# Substitutions in an antibody Fv against tRNA 2-thiouridine synthesizing protein A

The binder covered a mostly helical surface of tRNA 2-thiouridine synthesizing protein A from Pseudomonadota, where a proline and leucines lay beside a run of basic side chains. All structures and outcomes here were computed by a model, and real binding may differ.

Target: MDPDLEVDALGLLCPLPVLRLRKRMQSLPKGARVDLLADDPAAHVDVPHFCAEAGHEFLGVEGHRFALRKG

Starting Fv: VH: EVQLLESGGGLVQPGGSLRLSCAVSGITFSEYDMNWVRQAPGKGLEWIGIIEVDGNTHYATWAKGRFTISRDNSKNTVYLQMNSLRAEDTAVYYCARDNGPRIPFLGFGLWGQGTLVTVSS VL: DIQMTQSPSSVSASVGDRVTITCQSSPSDVDVTVSWYQQKPGKAPKLLIYETSNLQSGVPSRFSGSGSGTDFTLTISSLQPEDFATYYCGGTDLDRMITTFGGGTKVEIK

Predicted complex (target, then binder):
Amino acid sequence: MDPDLEVDALGLLCPLPVLRLRKRMQSLPKGARVDLLADDPAAHVDVPHFCAEAGHEFLGVEGHRFALRKG
Amino acid sequence: EVQLLESGGGLVQPGGSLRLSCAVSGITFSEYDMNWVRQAPGKGLEWIGIIEVDGNTHYATWAKGRFTISRDNSKNTVYLQMNSLRAEDTAVYYCARDNGPRIPFLGFGLWGQGTLVTVSS
Amino acid sequence: DIQMTQSPSSVSASVGDRVTITCQSSPSDVDVTVSWYQQKPGKAPKLLIYETSNLQSGVPSRFSGSGSGTDFTLTISSLQPEDFATYYCGGTDLDRMITTFGGGTKVEIK
Repeated sequence: MDPDLEVDALGLLCPLPVLRLRKRMQSLPKGARVDLLADDPAAHVDVPHFCAEAGHEFLGVEGHRFALRKG
Repeated sequence: EVQLLESGGGLVQPGGSLRLSCAVSGITFSEYDMNWVRQAPGKGLEWIGIIEVDGNTHYATWAKGRFTISRDNSKNTVYLQMNSLRAEDTAVYYCARDNGPRIPFLGFGLWGQGTLVTVSS
Repeated sequence: DIQMTQSPSSVSASVGDRVTITCQSSPSDVDVTVSWYQQKPGKAPKLLIYETSNLQSGVPSRFSGSGSGTDFTLTISSLQPEDFATYYCGGTDLDRMITTFGGGTKVEIK
């Protein structure tokens, strides 16, 4: 799936990738596809957790690319 | 219901040190980032810093080196250590809980009533 | 640290008036989110709006927030007697995790 938004957070450490993601996707409509690029190992925990708490669908991760759909 | 209560304020001489405490009721304290904010008499709000759930801290540039934030999750308490105090540090000091949980800067949704620190000879 | 320039410093208005308060952040190349606070004399601040436009639970719907980039606004659509207070924006630099408050706006009822 091609994303409607790609958020570049490579080189950033927790909690910055999720803060940037949250800010940048705020204006997107429900159902929008978003990818986050993050190489902080904590993102593997933080991104699924963010999705669960915010009501977004976590679609998975490939390498440093975390895929989600805005709920 | 969650309540925040600051303590430890009082009169201190210039150059002195003081440690403020903020006791937080409830069992979810460890899930929330905590902030310190001050307000000099008749003046506006001034953010001091934040301590995150994992203990990482960030400070306003003016506060670095003189003020240190710490937390003790076993006591549901956050602390502000203030050193090398000056007259311009005279203020009401508030603790504030971020709305969270686990995500900082979602607004400071809960505030204590503040504790007065007066720095005077 | 980012600067938040808040205006006006004071406003006199009548009950029922629409009141608009603005904050401008600088520098412009930083991701900024804004919260708005109400403070009455002798009391702690109270959160009204977080993340630019989200109404805090328990806050009347006459309060609204908007903004993007560097320009942010708090609006009171129909001023009520209990809205007589000082209002502050708090701007957060999301890259450096630093918050800076604006200078405040005192709302006085004519």

H: and L: mark the binder's heavy and light chains, each numbered sequentially rather than by an antibody scheme. Unprefixed residues belong to the target.

## Step 1

Bottom line on H:Ile103Leu, H:Pro104Asn and L:Glu51Gln: poorer predicted binding than the starting design. H:Ile103 had only grazed the target, but H:Pro104, also in CDR-H3, had rested on Pro15 and Leu19, and L:Glu51 in CDR-L2 had formed a salt bridge with Arg22. The variant could not be placed reliably, so its contacts were unknown.

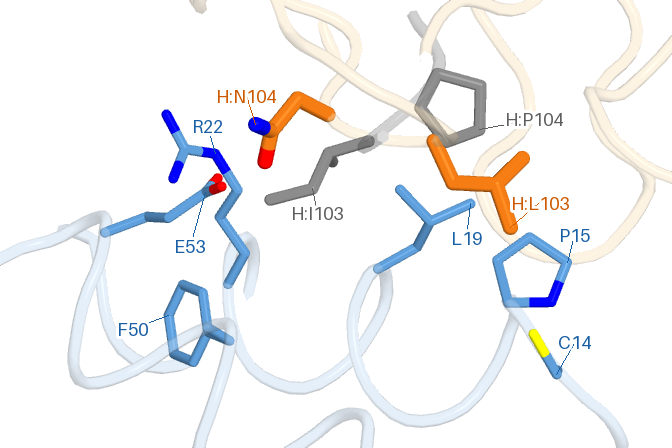
H:Pro104Asn and H:Ile103Leu overlaid on the earlier pose near Pro15, Leu19 and Arg22, with old side chains gray, new ones orange and target residues blue. In every panel, a dashed line is a polar contact in that particular model; the text goes by what most predictions agree on, which may be fewer bonds.

## Step 2

H:Glu52Tyr, H:Pro104Gly and L:Leu94Phe presumably made the binder inferior to the running best. H:Glu52 in CDR-H2 had leaned on Pro15, and L:Leu94 in CDR-L3 on Lys23. No dependable pose emerged. Glycine lacks proline's ring, so it may have cost both nonpolar contact and loop rigidity.

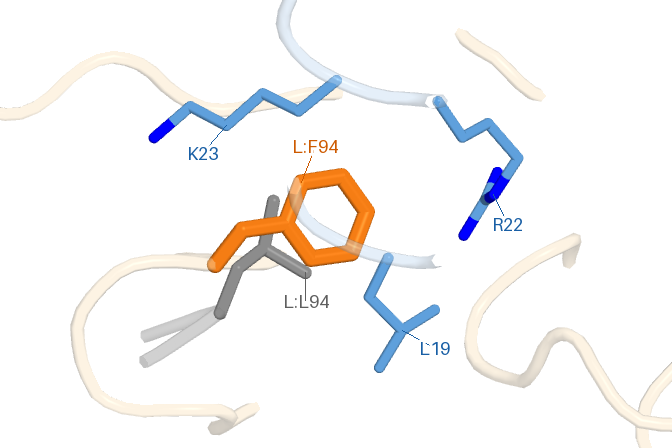
L:Leu94Phe beside Leu19, Arg22 and Lys23.

## Step 3

The predicted outcome of H:Pro104Thr, L:Leu94Pro and L:Asp95Ser was a loss. Besides replacing the side chains lying against Pro15, Leu19 and Lys23, they removed the charge that paired L:Asp95 with Arg20. The docking was too uncertain to show which mattered.

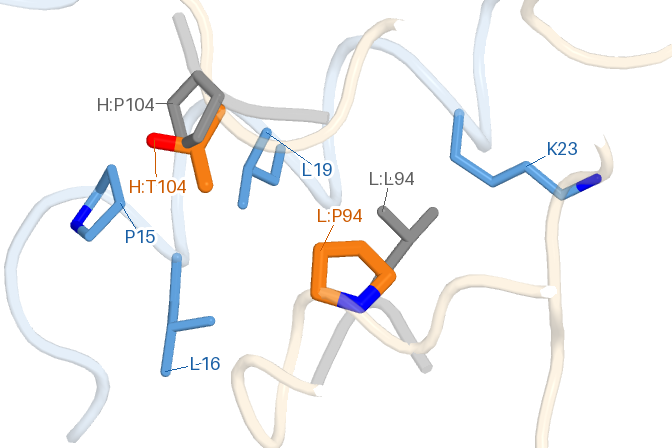
L:Leu94Pro and H:Pro104Thr overlaid on the earlier pose near Pro15, Leu19 and Lys23.

## Step 4

With H:Leu106Asn and L:Glu51Ile, modelled binding diminished. H:Leu106 had lain against Arg22 while L:Glu51 countered its charge. No trustworthy complex resulted, perhaps because Arg22 lost both a nonpolar neighbour and an acidic partner.

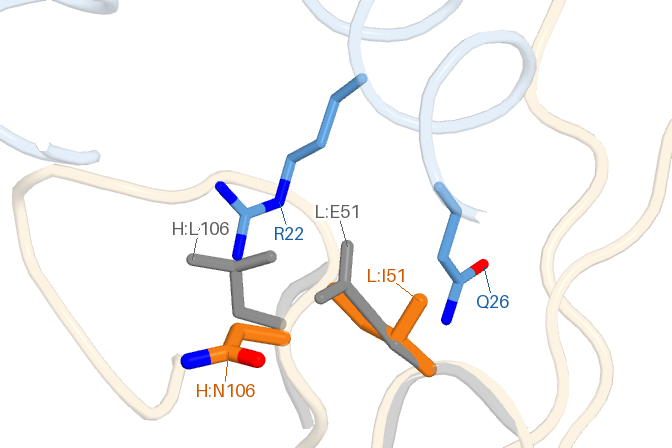
L:Glu51Ile and H:Leu106Asn overlaid on the earlier pose near Arg22 and Gln26.

## Step 5

Bottom line on H:Phe105Lys and L:Asp31Glu: greatly improved predicted binding, and a new running best. H:Phe105 had made no consistent contact, whereas lysine formed a salt bridge with Glu53, despite sitting near the positive Arg22. In CDR-L1, the longer L:Glu31 kept aspartate's contact with Lys23 and salt bridge to Arg24, and now also lay along Arg24.

Elsewhere, H:Ile103 settled on Val18 and Asp46, and the H:Pro104 backbone hydrogen-bonded to Arg22, while H:Glu52 eased off Pro15 and H:Leu106 left Arg22. Both substitutions were carried forward, though neither could be credited alone.

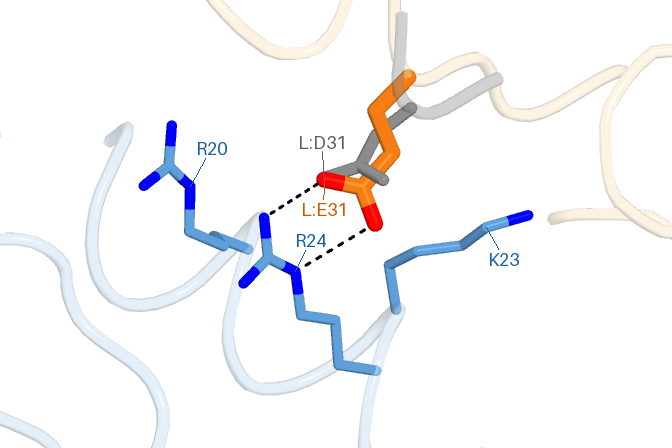
L:Asp31Glu beside Arg20, Lys23 and Arg24.

## Step 6

L:Thr52Lys and L:Asp95Tyr presumably left the binder far inferior to the running best. L:Thr52 had just brushed Lys23, and L:Asp95 had paired with Arg20. The variant's position was unresolved, but adding a positive charge and removing a negative one plausibly suited this basic patch badly.

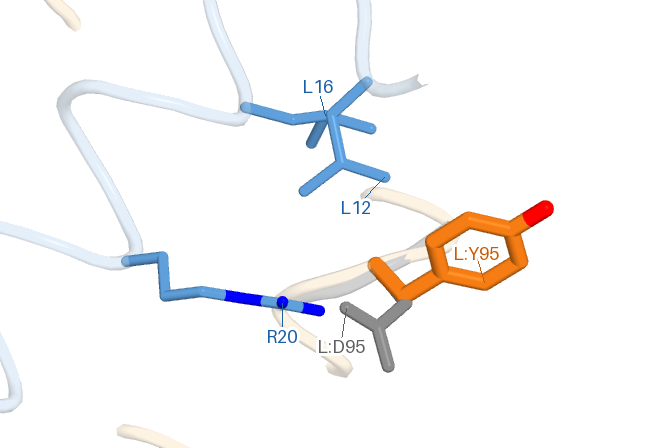
L:Asp95Tyr overlaid on the earlier pose near Leu12, Leu16 and Arg20.

## Step 7

The computed outcome of H:Glu52Asp, L:Ser53Ala and L:Leu94Gln was a large loss. H:Glu52 had been marginal, but alanine removed the hydroxyl from L:Ser53, a hydrogen-bond partner of Gln26, and glutamine put a polar group where leucine had met Lys23. There was no reliable pose to check either explanation against.

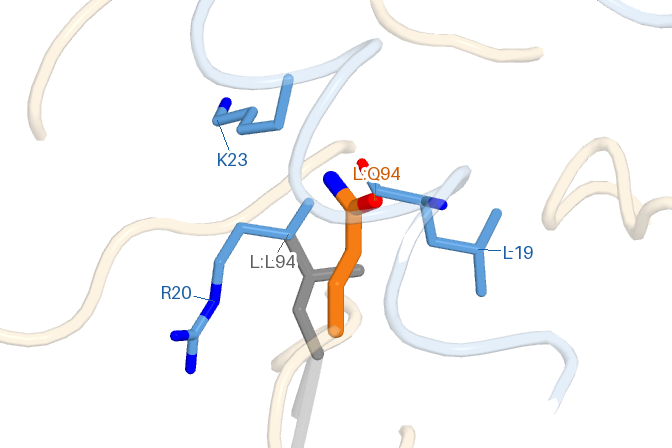
L:Leu94Gln beside Leu19, Arg20 and Lys23.

## Step 8

With H:Ile103Ala and L:Ser53Gly, predicted binding diminished sharply. H:Ile103 had nestled against Val18, Asp46 and His49, a spot alanine was probably too small to fill, and glycine again removed the hydroxyl near Gln26. The model found no convincing placement.

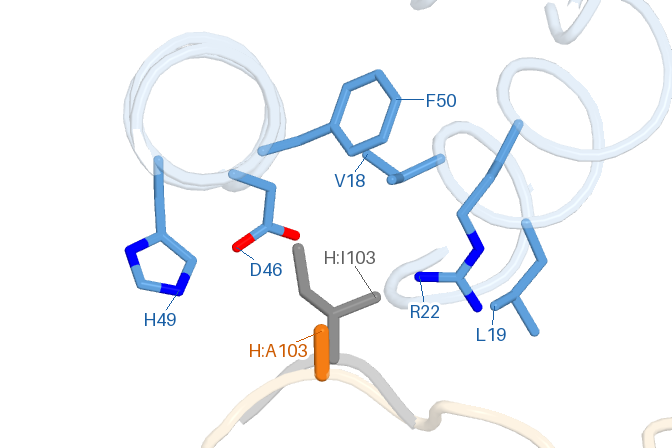
H:Ile103Ala overlaid on the earlier pose near Val18, Asp46 and His49.

## Step 9

Bottom line on H:Pro104Phe and L:Asp95Gln: much poorer expected binding. Proline had combined contact with Pro15 and Leu19 with a backbone hydrogen bond to Arg22, and aspartate had held Arg20. Both replacements were larger and may have fitted badly, though the pose was too doubtful to tell.

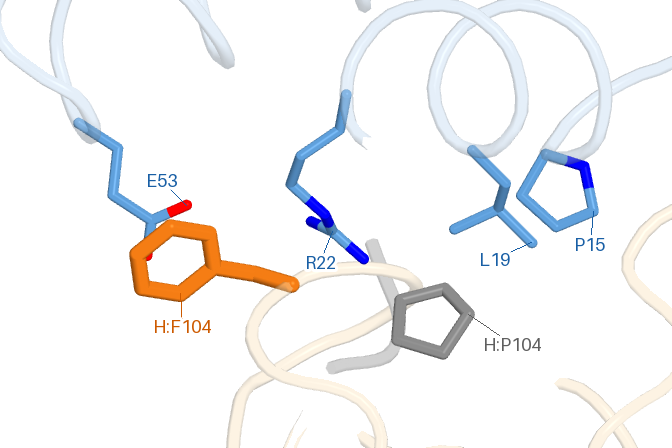
H:Pro104Phe overlaid on the earlier pose near Pro15, Leu19 and Arg22.

## Step 10

H:Leu106Tyr and L:Asp95Ile presumably put the binder well below the running best. H:Leu106 had been resting on Leu19, where tyrosine may have been too bulky, and isoleucine offered Arg20 no polar partner. No credible complex was obtained.

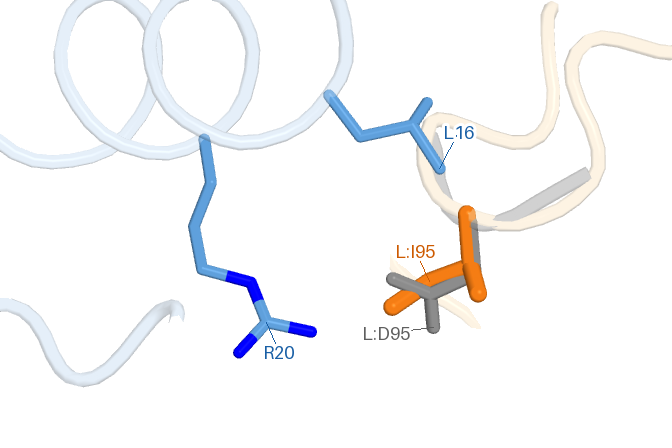
L:Asp95Ile overlaid on the earlier pose near Leu16 and Arg20.

## Step 11

The predicted outcome of H:Gly100Asn, H:Lys105Arg and L:Glu31Ala was a steep loss. H:Gly100 had skimmed Glu53, and H:Lys105 had paired with it. Arginine kept that charge in a different shape, while alanine gave up the acid facing Arg24. Without a settled pose, the cause stayed open.

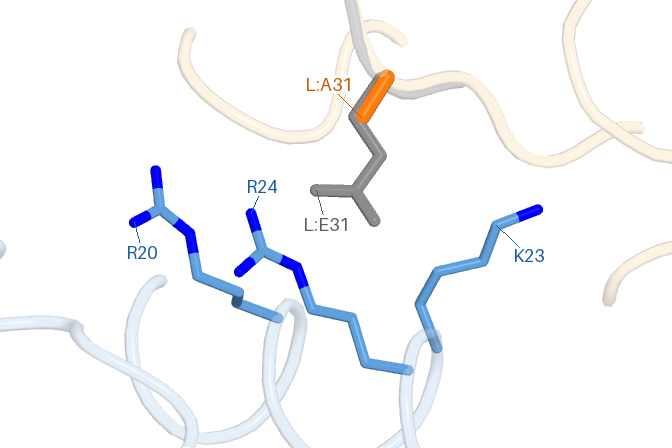
L:Glu31Ala overlaid on the earlier pose near Arg20, Lys23 and Arg24.

## Step 12

With H:Arg102Gln, L:Glu31Thr and L:Leu94Val, modelled binding fell markedly. H:Arg102 had lain against His49, and both light-chain residues against Lys23. The docking was again unreliable. Threonine and valine may have been too short for those contacts, and threonine could not form a salt bridge with Arg24.

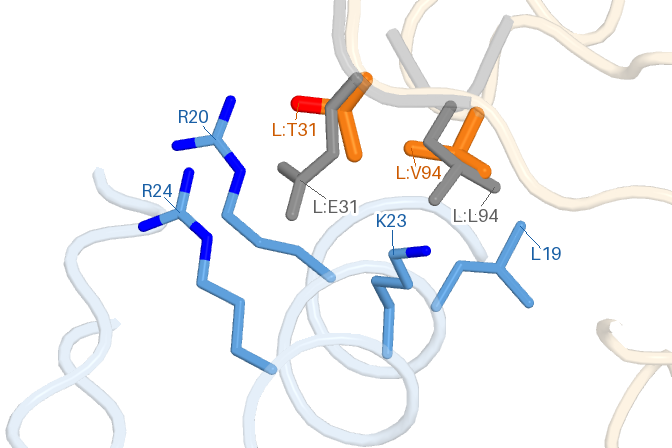
L:Leu94Val and L:Glu31Thr overlaid on the earlier pose near Leu19, Lys23 and Arg24.

## Step 13

Bottom line on H:Glu52Gln, H:Ile103Met and L:Asp95Asn: improved predicted binding, so all three entered the running best. H:Gln52 stayed peripheral, like the glutamate before it. The flexible H:Met103 kept Val18 and Asp46 and exchanged His49 for Pro15. L:Asn95, close to aspartate in shape, replaced the Arg20 salt bridge with a hydrogen bond, suggesting that a charge was not essential there.

L:Glu31 also gained a salt bridge to Lys23, which lost its hydrogen bond to the L:Val32 backbone. No single substitution could be given the credit.

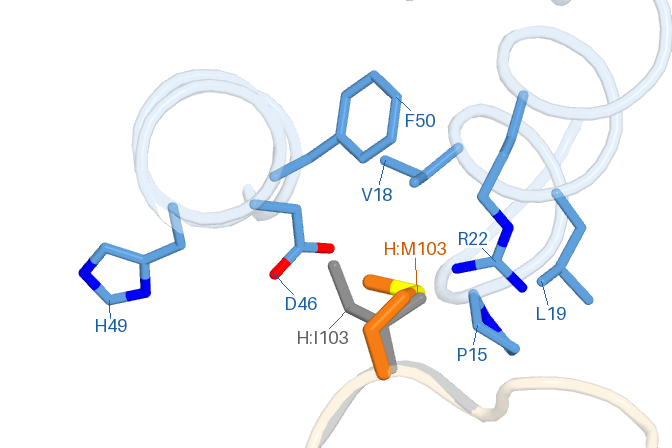
H:Ile103Met beside Pro15, Val18, Asp46 and His49.

## Step 14

H:Lys105Met and L:Glu51Ile presumably made the binder much weaker than the running best. H:Met105 lost the Glu53 salt bridge and only brushed Arg22. L:Ile51 kept its contact with Arg22 and backbone hydrogen bond to Gln26, but lost the Arg22 salt bridge. Hydrogen bonds gained from the L:Val32 backbone to Lys23 and from L:Asn54 to Gln26 apparently did not make up for the missing charge pairs.

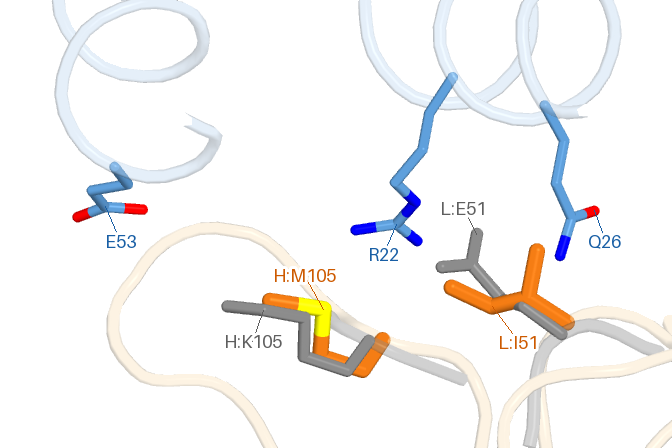
L:Glu51Ile and H:Lys105Met beside Arg22, Gln26 and Glu53.

## Step 15

The computed outcome of H:Pro104Met and L:Asn95Lys was a heavy loss. H:Met104 left Pro15 and Leu19 for Phe50 and Glu53. H:Met103 took over the backbone hydrogen bond to Arg22 but came off Val18 and Asp46, suggesting that proline had held the loop in register. L:Lys95 gave up the bond to the like-charged Arg20 and merely grazed Leu16.

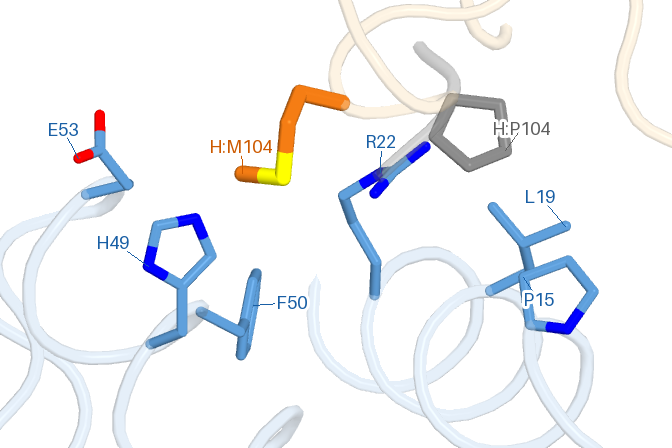
H:Pro104Met among Pro15, Leu19, Phe50 and Glu53.

## Step 16

With the reversions H:Met103Ile, L:Glu31Asp and L:Asn95Asp, predicted binding dropped substantially. H:Ile103 touched Val18 and Phe50 but lost Pro15 and Asp46. The shorter L:Asp31 still formed salt bridges with Lys23 and Arg24, but no longer lay along Arg24 or reached Arg20, as glutamate had. L:Asp95 regained its Arg20 salt bridge, which apparently could not offset those losses.

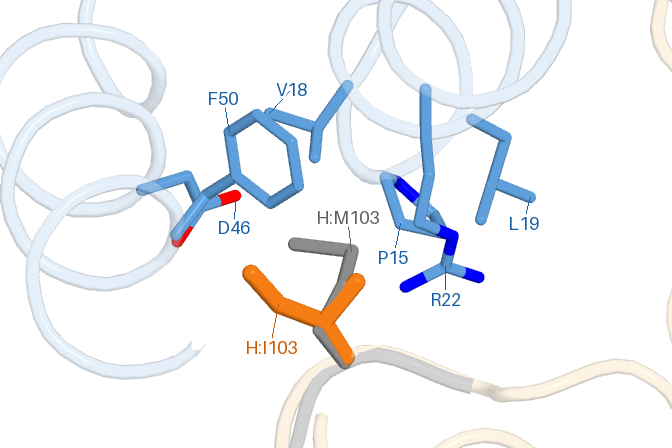
H:Met103Ile beside Pro15, Val18, Asp46 and Phe50.

## What this target wants from a binder

The best design came from step 13 and carried H:Glu52Gln, H:Ile103Met, H:Phe105Lys, L:Asp31Glu and L:Asp95Asn. It had a confidently modelled interface and was predicted to bind far better than the start.

Final Fv: VH: EVQLLESGGGLVQPGGSLRLSCAVSGITFSEYDMNWVRQAPGKGLEWIGIIQVDGNTHYATWAKGRFTISRDNSKNTVYLQMNSLRAEDTAVYYCARDNGPRMPKLGFGLWGQGTLVTVSS VL: DIQMTQSPSSVSASVGDRVTITCQSSPSDVEVTVSWYQQKPGKAPKLLIYETSNLQSGVPSRFSGSGSGTDFTLTISSLQPEDFATYYCGGTDLNRMITTFGGGTKVEIK

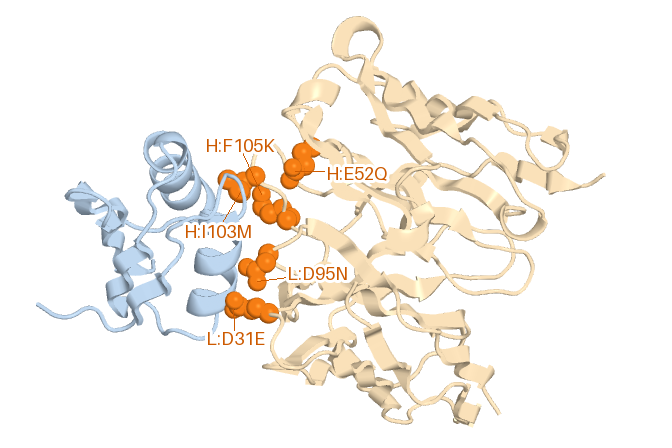
The final complex, with the target pale blue, the binder pale orange and side chains that differ from the start as orange spheres.

Substitutions always came in groups, so preferences at single positions remain inferences. On the nonpolar patch, the predictions favored H:Met103 against Pro15 and Val18, the rigid H:Pro104 over Pro15 and Leu19, H:Leu106 on Leu19, and L:Met97 across Pro15, Leu16 and Leu19.

Around it, they favored complementary charges: a long acid at L:31 for Arg20, Lys23 and Arg24, glutamate at L:51 for Arg22, and H:Arg102 and H:Lys105 for Glu53. The compact, polar L:Asn95 suited Arg20, L:Ser53 suited Gln26, and L:Leu94 lay against Lys23.

The predictions argued against replacing H:Pro104 or L:Leu94, removing the acids at L:31 or L:51, shrinking H:103 to alanine, and putting bulky or positive side chains at L:95.